# Nanobody variants against a glutaredoxin domain-containing protein

The target was a glutaredoxin domain-containing protein from Pseudomonadota.

Target sequence: MTEQETEISRSTPGYRFDTKVTPALRAENQQPALLNETAERVVEDAINDKENSVVLFALEWCEFCWAIRKLFTELDIPYTAFDLDSVAYQENDLGGKIREVLNQRVGSNTIPQIFIAGEHLGGATDTFEAYKSGKLQKLLARVDIEPGDLGDKDPYELLPNWLHKR

Starting nanobody, numbered sequentially along the chain: EVQLVESGGGLVQPGRSLTLSCAASGFTVEDYIMGWYRQAPGKQRELVAAIYEDEIRYADSVKGRFTISRDNAKNSIYLQMNSLRPEDTALYYCALGPSPIYIDDPSYVDYWGQGTQVTVSS

Folding the sequences together gives this model.
Amino acid sequence: MTEQETEISRSTPGYRFDTKVTPALRAENQQPALLNETAERVVEDAINDKENSVVLFALEWCEFCWAIRKLFTELDIPYTAFDLDSVAYQENDLGGKIREVLNQRVGSNTIPQIFIAGEHLGGATDTFEAYKSGKLQKLLARVDIEPGDLGDKDPYELLPNWLHKR
Amino acid sequence: EVQLVESGGGLVQPGRSLTLSCAASGFTVEDYIMGWYRQAPGKQRELVAAIYEDEIRYADSVKGRFTISRDNAKNSIYLQMNSLRPEDTALYYCALGPSPIYIDDPSYVDYWGQGTQVTVSS
């Protein structure tokens, strides 16, 4: 519940930024999670891709995903994004099925989810904290990526600052 | 006080173009998600287009025909509607919000304008 001026909190773990998307996808996905072989292959191939080590599972319309893209762009980190709400993933609710695979693998159905060199880094907040602690930079060094820095900017500043109702 | 004032609606023949404008006051449009929604007779209000910074979303039914834009100096957003069809006939509303994950659900819109009528008919 947003109190007065309770903007969508960009830094709080309690922000539920993926729940409404999930119910909509579930409503269209009347096929039980019997078989997600295509979704499993998409996730496995993406995570294990040796030439594209930084992988972002995202939505085109999600403020946390926008902030992660800004972070990676500002830090000059090359990445591959899988936009699960895009046209490429709409047929047979492939986007929703990929989210189910991700949920089984990492224990969370939230978006975004970031992997570096096959290692699960986490969601947006985990990535911001990893940048602040130096963990992100260490993971990237393993794949010969030397990121820039934000200077005095806190990565949480990349989230929108608005009055939208939660 | 937030105010949203639409203009530019009218009667137009199929295949023609119209530009809708929404002048905002009480906030800076650049800092928020802004959108256009429409309500045809007997139907529920539905998203047409939304904009925040460089992120734009269109309803599938209008992709390639409609263009949303923002003019920060005039604190306004616009909807350029090309190749209009009779099924585009609706009352068009300017909207502030909602947050991105609710963009397709009008019940979460923070503020509405009064609407401007677009009628596409021979």

All structures and outcomes here were computed from models of the binding interface, not measured.

## G97D/Y108D/D110Q

G97D/Y108D/D110Q, all in CDR3, gave a poorer predicted binder than the start. The nanobody's Asp110 had hydrogen-bonded to target His164, while Gly97 and Tyr108 had no stable partner. The candidate could not be placed reliably on the target, so its contacts were unknown. Altering that hydrogen bond or losing glycine's flexibility may have contributed.

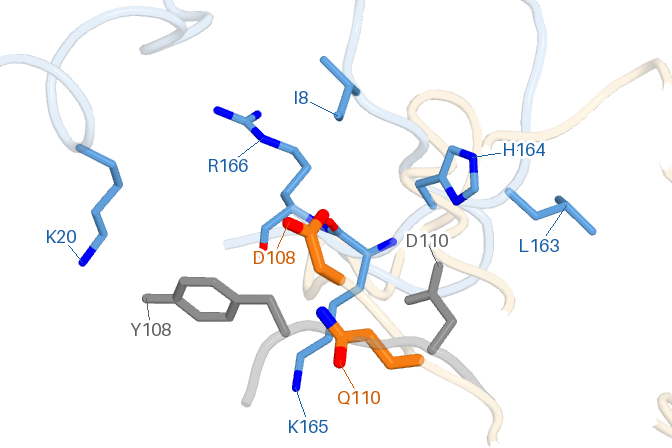
D110Q and Y108D overlaid on the earlier pose near target Ile8, Lys20 and His164, with old side chains gray, new ones orange and target residues blue. Here and below, any dashes link polar atoms that lie close in one sampled model; a bond that most other predictions lack is treated as absent in the text.

## Y32I/P98Q/Y108Q

With Y32I/P98Q/Y108Q, the nanobody was predicted to bind more weakly than the start. Its Tyr32, in CDR1, had grazed target Trp162 and Leu163, and its Pro98 had grazed target His164. Such light contacts explained little, and no dependable pose emerged. One possibility was that the rigid proline had helped shape CDR3.

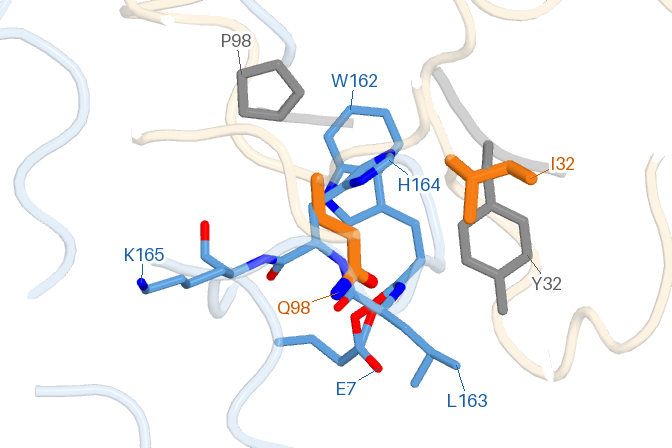
Y32I and P98Q overlaid on the earlier pose beside target Trp162, Leu163 and His164.

## Y32F/R57E

Y32F/R57E was less likely to bind than the start, by the model. Position 32 lost only a hydroxyl, whereas CDR2 Arg57, which had rested against target Trp61, had its charge reversed. The new binding mode was uncertain, but an acid would plausibly suit tryptophan's electron-rich ring less well than a cation.

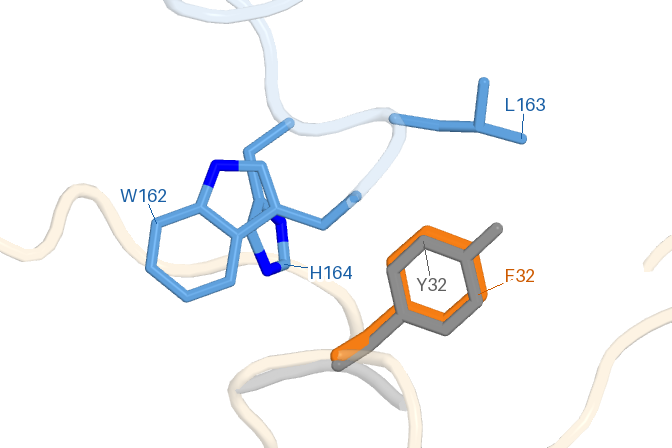
Y32F overlaid on the earlier pose beside target Trp162, Leu163 and His164.

## R57Q/L96F/I101Y

The candidate carrying R57Q/L96F/I101Y was a poorer predicted binder, leaving the start as the best design so far. Glutamine removed the positive charge beside target Trp61, and tyrosine enlarged CDR3 Ile101, which had lain against target Phe17. The nanobody's Leu96 had made no lasting contact. Lost charge and added bulk were both possible causes, with no trustworthy pose to separate them.

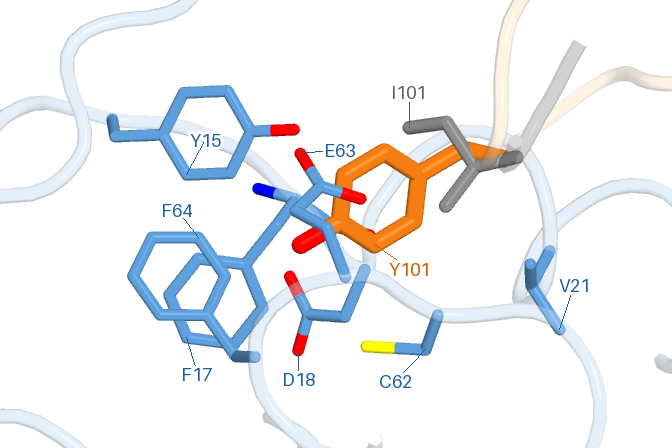
I101Y overlaid on the earlier pose near target Tyr15, Phe17 and Phe64.

## R57K/S99T/P100G

R57K/S99T/P100G was predicted to bind more tightly than the start and became the best design so far. The nanobody shifted on the target, with its Lys57 preserving both the positive charge and the contact with target Trp61. In CDR3, Ser99 had only brushed target His164, whereas Thr99 sat against target Tyr15.

The nanobody's Pro100 had nestled among target Trp61, Glu63, Trp66 and Trp162. Gly100 instead formed backbone hydrogen bonds to target Trp61 and Glu63. Proline has no backbone NH and restricts the chain, so its removal may have allowed these bonds, although no replacement was tested alone.

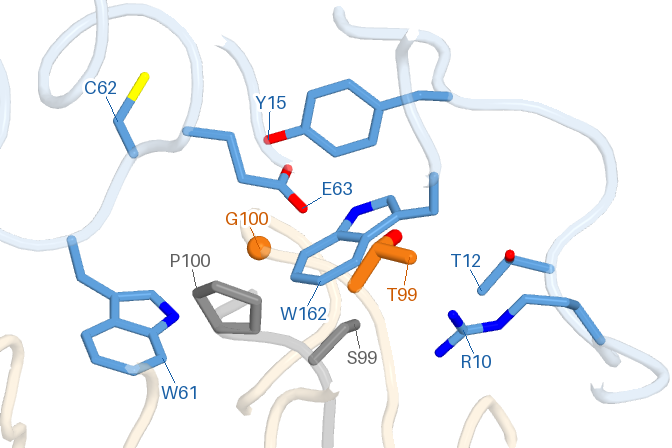
P100G and S99T with target Tyr15, Trp61, Glu63 and Trp162.

## S107H/Y108Q

Adding S107H/Y108Q made a far poorer predicted binder than the best design so far. In the shifted pose, CDR3 Tyr108 had leaned on target Thr12 and Pro13, while its neighbor Ser107 had no consistent partner. Aromatic rings stack well on proline, so losing the ring was a plausible cause, though the candidate's own placement was unresolved.

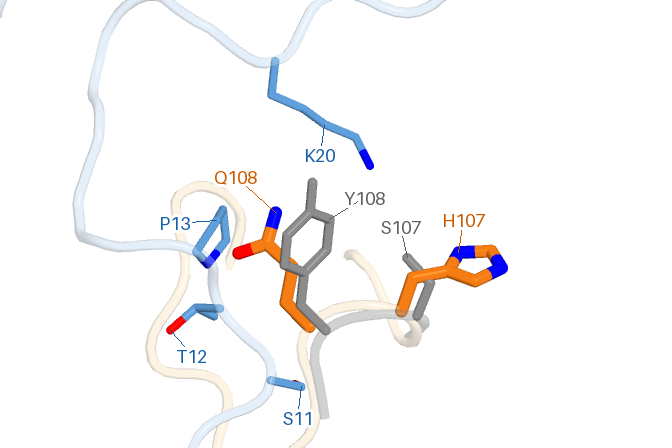
Y108Q and S107H overlaid on the earlier pose near target Ser11, Thr12 and Pro13.

## Y32W/G100T

By the model, Y32W/G100T was more likely to bind, and both replacements were carried forward. The pose moved again: the nanobody's Tyr32 had contacted target Ile8, but Trp32 met target Trp162.

Where Gly100 had offered backbone hydrogen bonds, Thr100 fitted against target Trp61, Cys62, Glu63 and Trp66. It kept the backbone bond to Glu63 and added one from its side chain. Threonine's methyl and hydroxyl seemed well matched to this aromatic and acidic site, although the gain could not be divided between the two replacements.

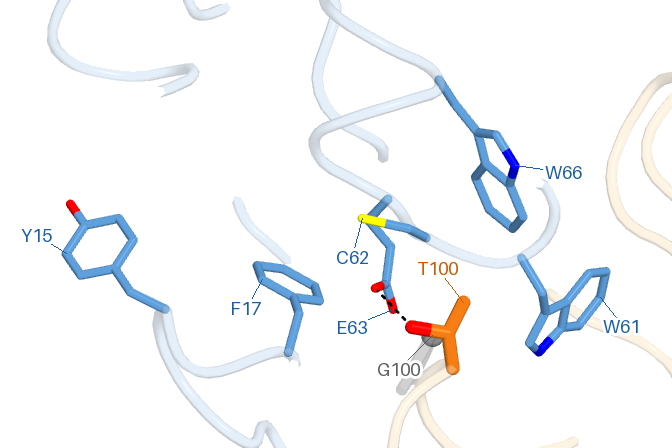
G100T among target Trp61, Cys62, Glu63 and Trp66.

## W32S/E53Q/Y102V

Predicted binding was much weaker after W32S/E53Q/Y102V. All three nanobody positions had been engaged: Trp32 with target Trp162, Glu53 in a salt bridge with target Lys70, and Tyr102 with target Pro13. The model found no convincing arrangement, perhaps because two rings and a complementary charge disappeared together.

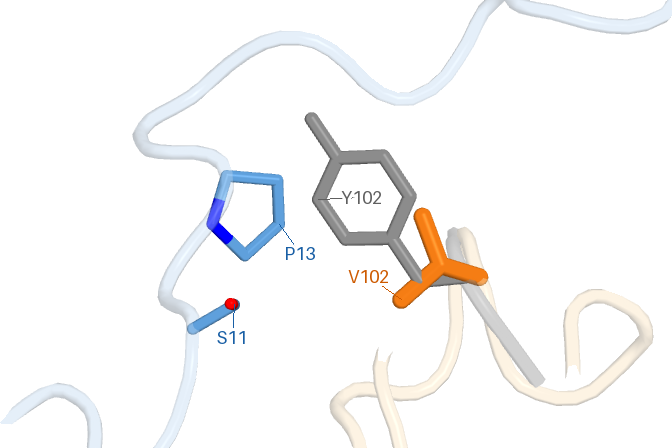
Y102V overlaid on the earlier pose beside target Ser11 and Pro13.

## F27Y/T100H/Y108K

F27Y/T100H/Y108K produced a much poorer predicted binder than the best design so far. In an altered pose, the nanobody's His100 only skimmed target Glu63 and Trp162, without threonine's close fit or hydrogen bonds. Its Ile101 now met target Glu63, but its Trp32 lost contact with target Trp162. Positions 27 and 108 had no stable partners before or after. The pattern suggested that histidine was too large for the threonine site.

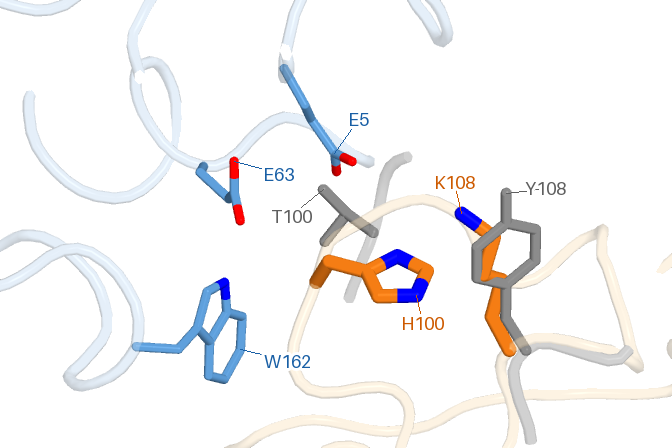
T100H and Y108K near target Glu5, Glu63 and Trp162, with the earlier nanobody overlaid on the new pose.

## I56T/T100G/D110K

The model rated I56T/T100G/D110K far less likely to bind. Returning to Gly100 removed the side chain that had hydrogen-bonded to target Glu63. The nanobody's Ile56 and Asp110 had only lightly touched target Trp61 and Ser11, respectively. No reliable complex was obtained, and since glycine had served in an earlier design, the other replacements, including the charge reversal, may have shared the blame.

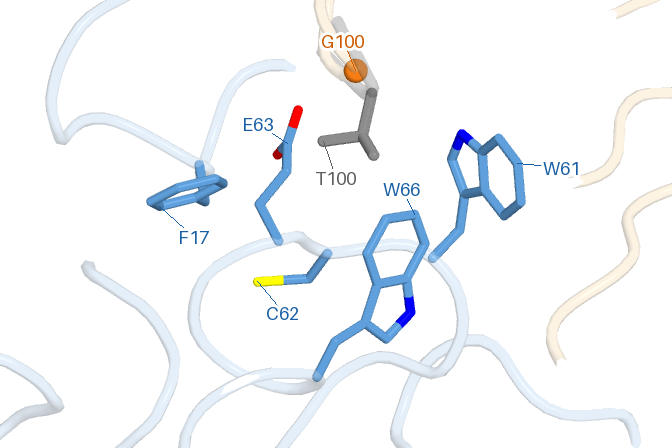
T100G overlaid on the earlier pose among target Trp61, Cys62, Glu63 and Trp66.

## Y52D/E53D/D104Y

The Y52D/E53D/D104Y candidate was predicted to bind far more weakly. CDR2 Tyr52 had lain against target Trp66, Pro160 and Trp162, a nonpolar surface ill suited to a small, charged aspartate. Shortening the nanobody's Glu53 may also have strained its salt bridge to target Lys70, while its Asp104 had no regular contact to lose. These remained inferences, as the new pose was uncertain.

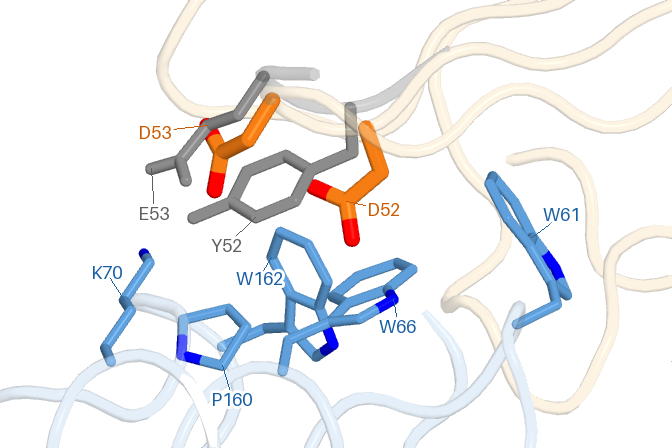
Y52D and E53D overlaid on the earlier pose near target Trp66, Lys70, Pro160 and Trp162.

## W32Y/Y52F/I101S

W32Y/Y52F/I101S yielded a better predicted binder, which took over as the best design so far. The nanobody's Phe52 kept tyrosine's contacts with target Trp66, Pro160 and Trp162, suggesting that the hydroxyl was dispensable. Restoring Tyr32 moved that position from target Trp162 back to Ile8.

CDR3 Ile101 had made only glancing contact with target Pro13, Phe17 and Thr19, and Ser101 made none that lasted. Elsewhere, the nanobody's Asp110 gained hydrogen bonds to the backbone and side chain of target Ser11. Closer engagement of this N-terminal loop may have explained the gain, which could not be assigned to one replacement.

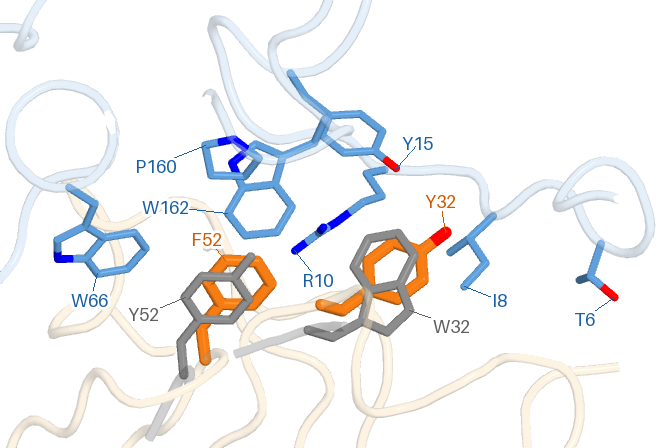
Y52F and W32Y with target Ile8, Trp66, Pro160 and Trp162.

## D31L/I56L/Y102V

D31L/I56L/Y102V left the nanobody much less likely to bind, by the model. Its Tyr102 had covered target Thr12 and Pro13, whereas its Asp31 had merely brushed target Asn161 and Trp162, and its Ile56 target Trp61. The candidate settled into no clear pose. Both candidates containing Y102V fared badly, hinting that valine could not stand in for the ring, although each carried other replacements.

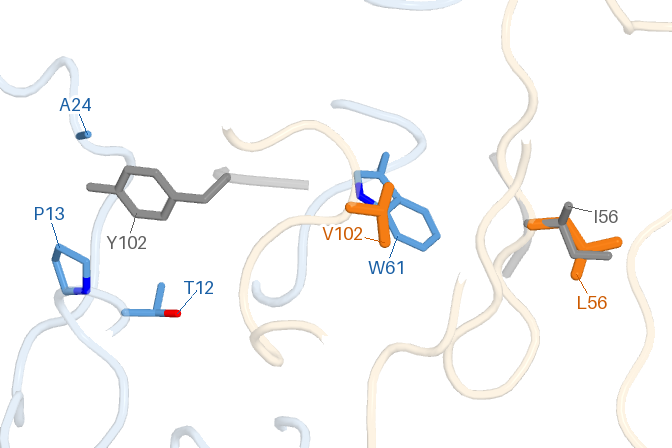
Y102V and I56L overlaid on the earlier pose near target Thr12, Pro13 and Trp61.

## D31H/T100W

With D31H/T100W, binding was predicted to be far weaker than for the best design so far. The nanobody's Asp31 had been peripheral, but its Thr100 had sat closely among target Trp61, Cys62, Glu63 and Trp66. Tryptophan lacked the hydroxyl that had bonded to Glu63 and probably overfilled the site, though its contacts could not be established.

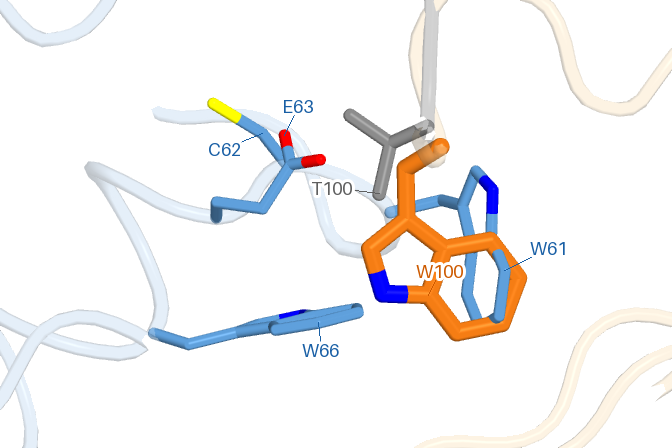
T100W overlaid on the earlier pose among target Trp61, Cys62, Glu63 and Trp66.

## Y32P/I51F/T100R

Y32P/I51F/T100R was a far poorer predicted binder. Proline removed the CDR1 ring that had met target Ile8, and phenylalanine enlarged CDR2 Ile51, which had scarcely reached target Trp61. Arg100 could in principle have paired with target Glu63, but may have been too long for threonine's place. No credible pose was available to distinguish these effects.

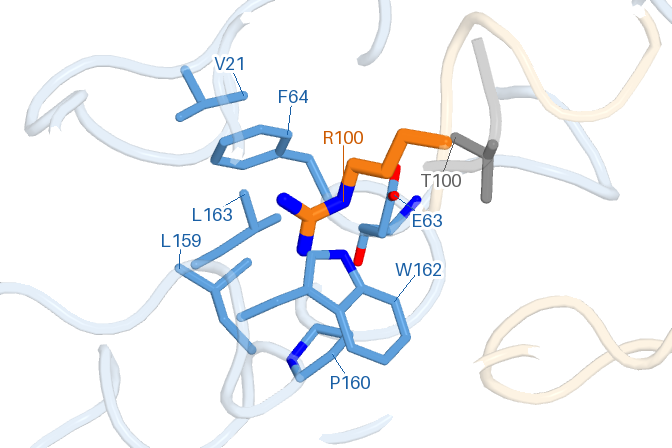
T100R overlaid on the earlier pose near target Glu63, Phe64, Pro160 and Trp162.

## Y52F/R57K/S99T/P100T/I101S relative to the start

The best design overall was the candidate made by W32Y/Y52F/I101S. It differed from the start by Y52F/R57K/S99T/P100T/I101S and was a far better predicted binder, with a confidently modelled interface.

Final sequence: EVQLVESGGGLVQPGRSLTLSCAASGFTVEDYIMGWYRQAPGKQRELVAAIFEDEIKYADSVKGRFTISRDNAKNSIYLQMNSLRPEDTALYYCALGPTTSYIDDPSYVDYWGQGTQVTVSS

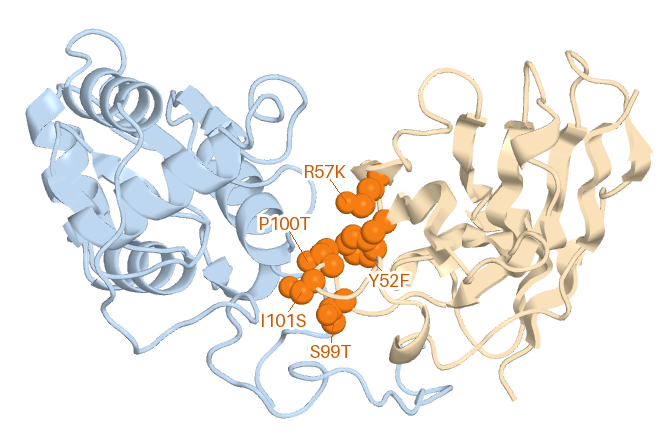
The whole final complex, with the target pale blue, the nanobody pale orange and side chains that differ from the start as orange spheres.

## What the predictions favored

At nanobody position 100, the predictions favored a compact side chain able to hydrogen-bond: threonine fitted beside target Trp61, Cys62 and Trp66 while bonding to Glu63. Position 52 suited an aromatic ring against target Trp66, Pro160 and Trp162. Target Trp61 was surrounded by the nanobody's nonpolar Ile33, Ala50 and Ile103, along with its Glu55 and a positive residue at 57. Its Glu53 supplied an acid long enough to reach target Lys70.

The target's N-terminal loop offered a second surface. The nanobody's Val2, Phe27, Tyr32, Leu96 and Tyr111 gathered around target Ile8, and the rings of its Tyr102 and Tyr108 met target Pro13. Its Gly97, Asp110 and Tyr111 hydrogen-bonded to target Arg10, Ser11 and Ser9, respectively.

The predictions disfavored candidates with bulky residues at 100, no ring at 32, 52, 102 or 108, a neutral or acidic residue at 57, or a replacement of Glu53 or Asp110. Because every candidate combined replacements, each of these preferences remained an inference.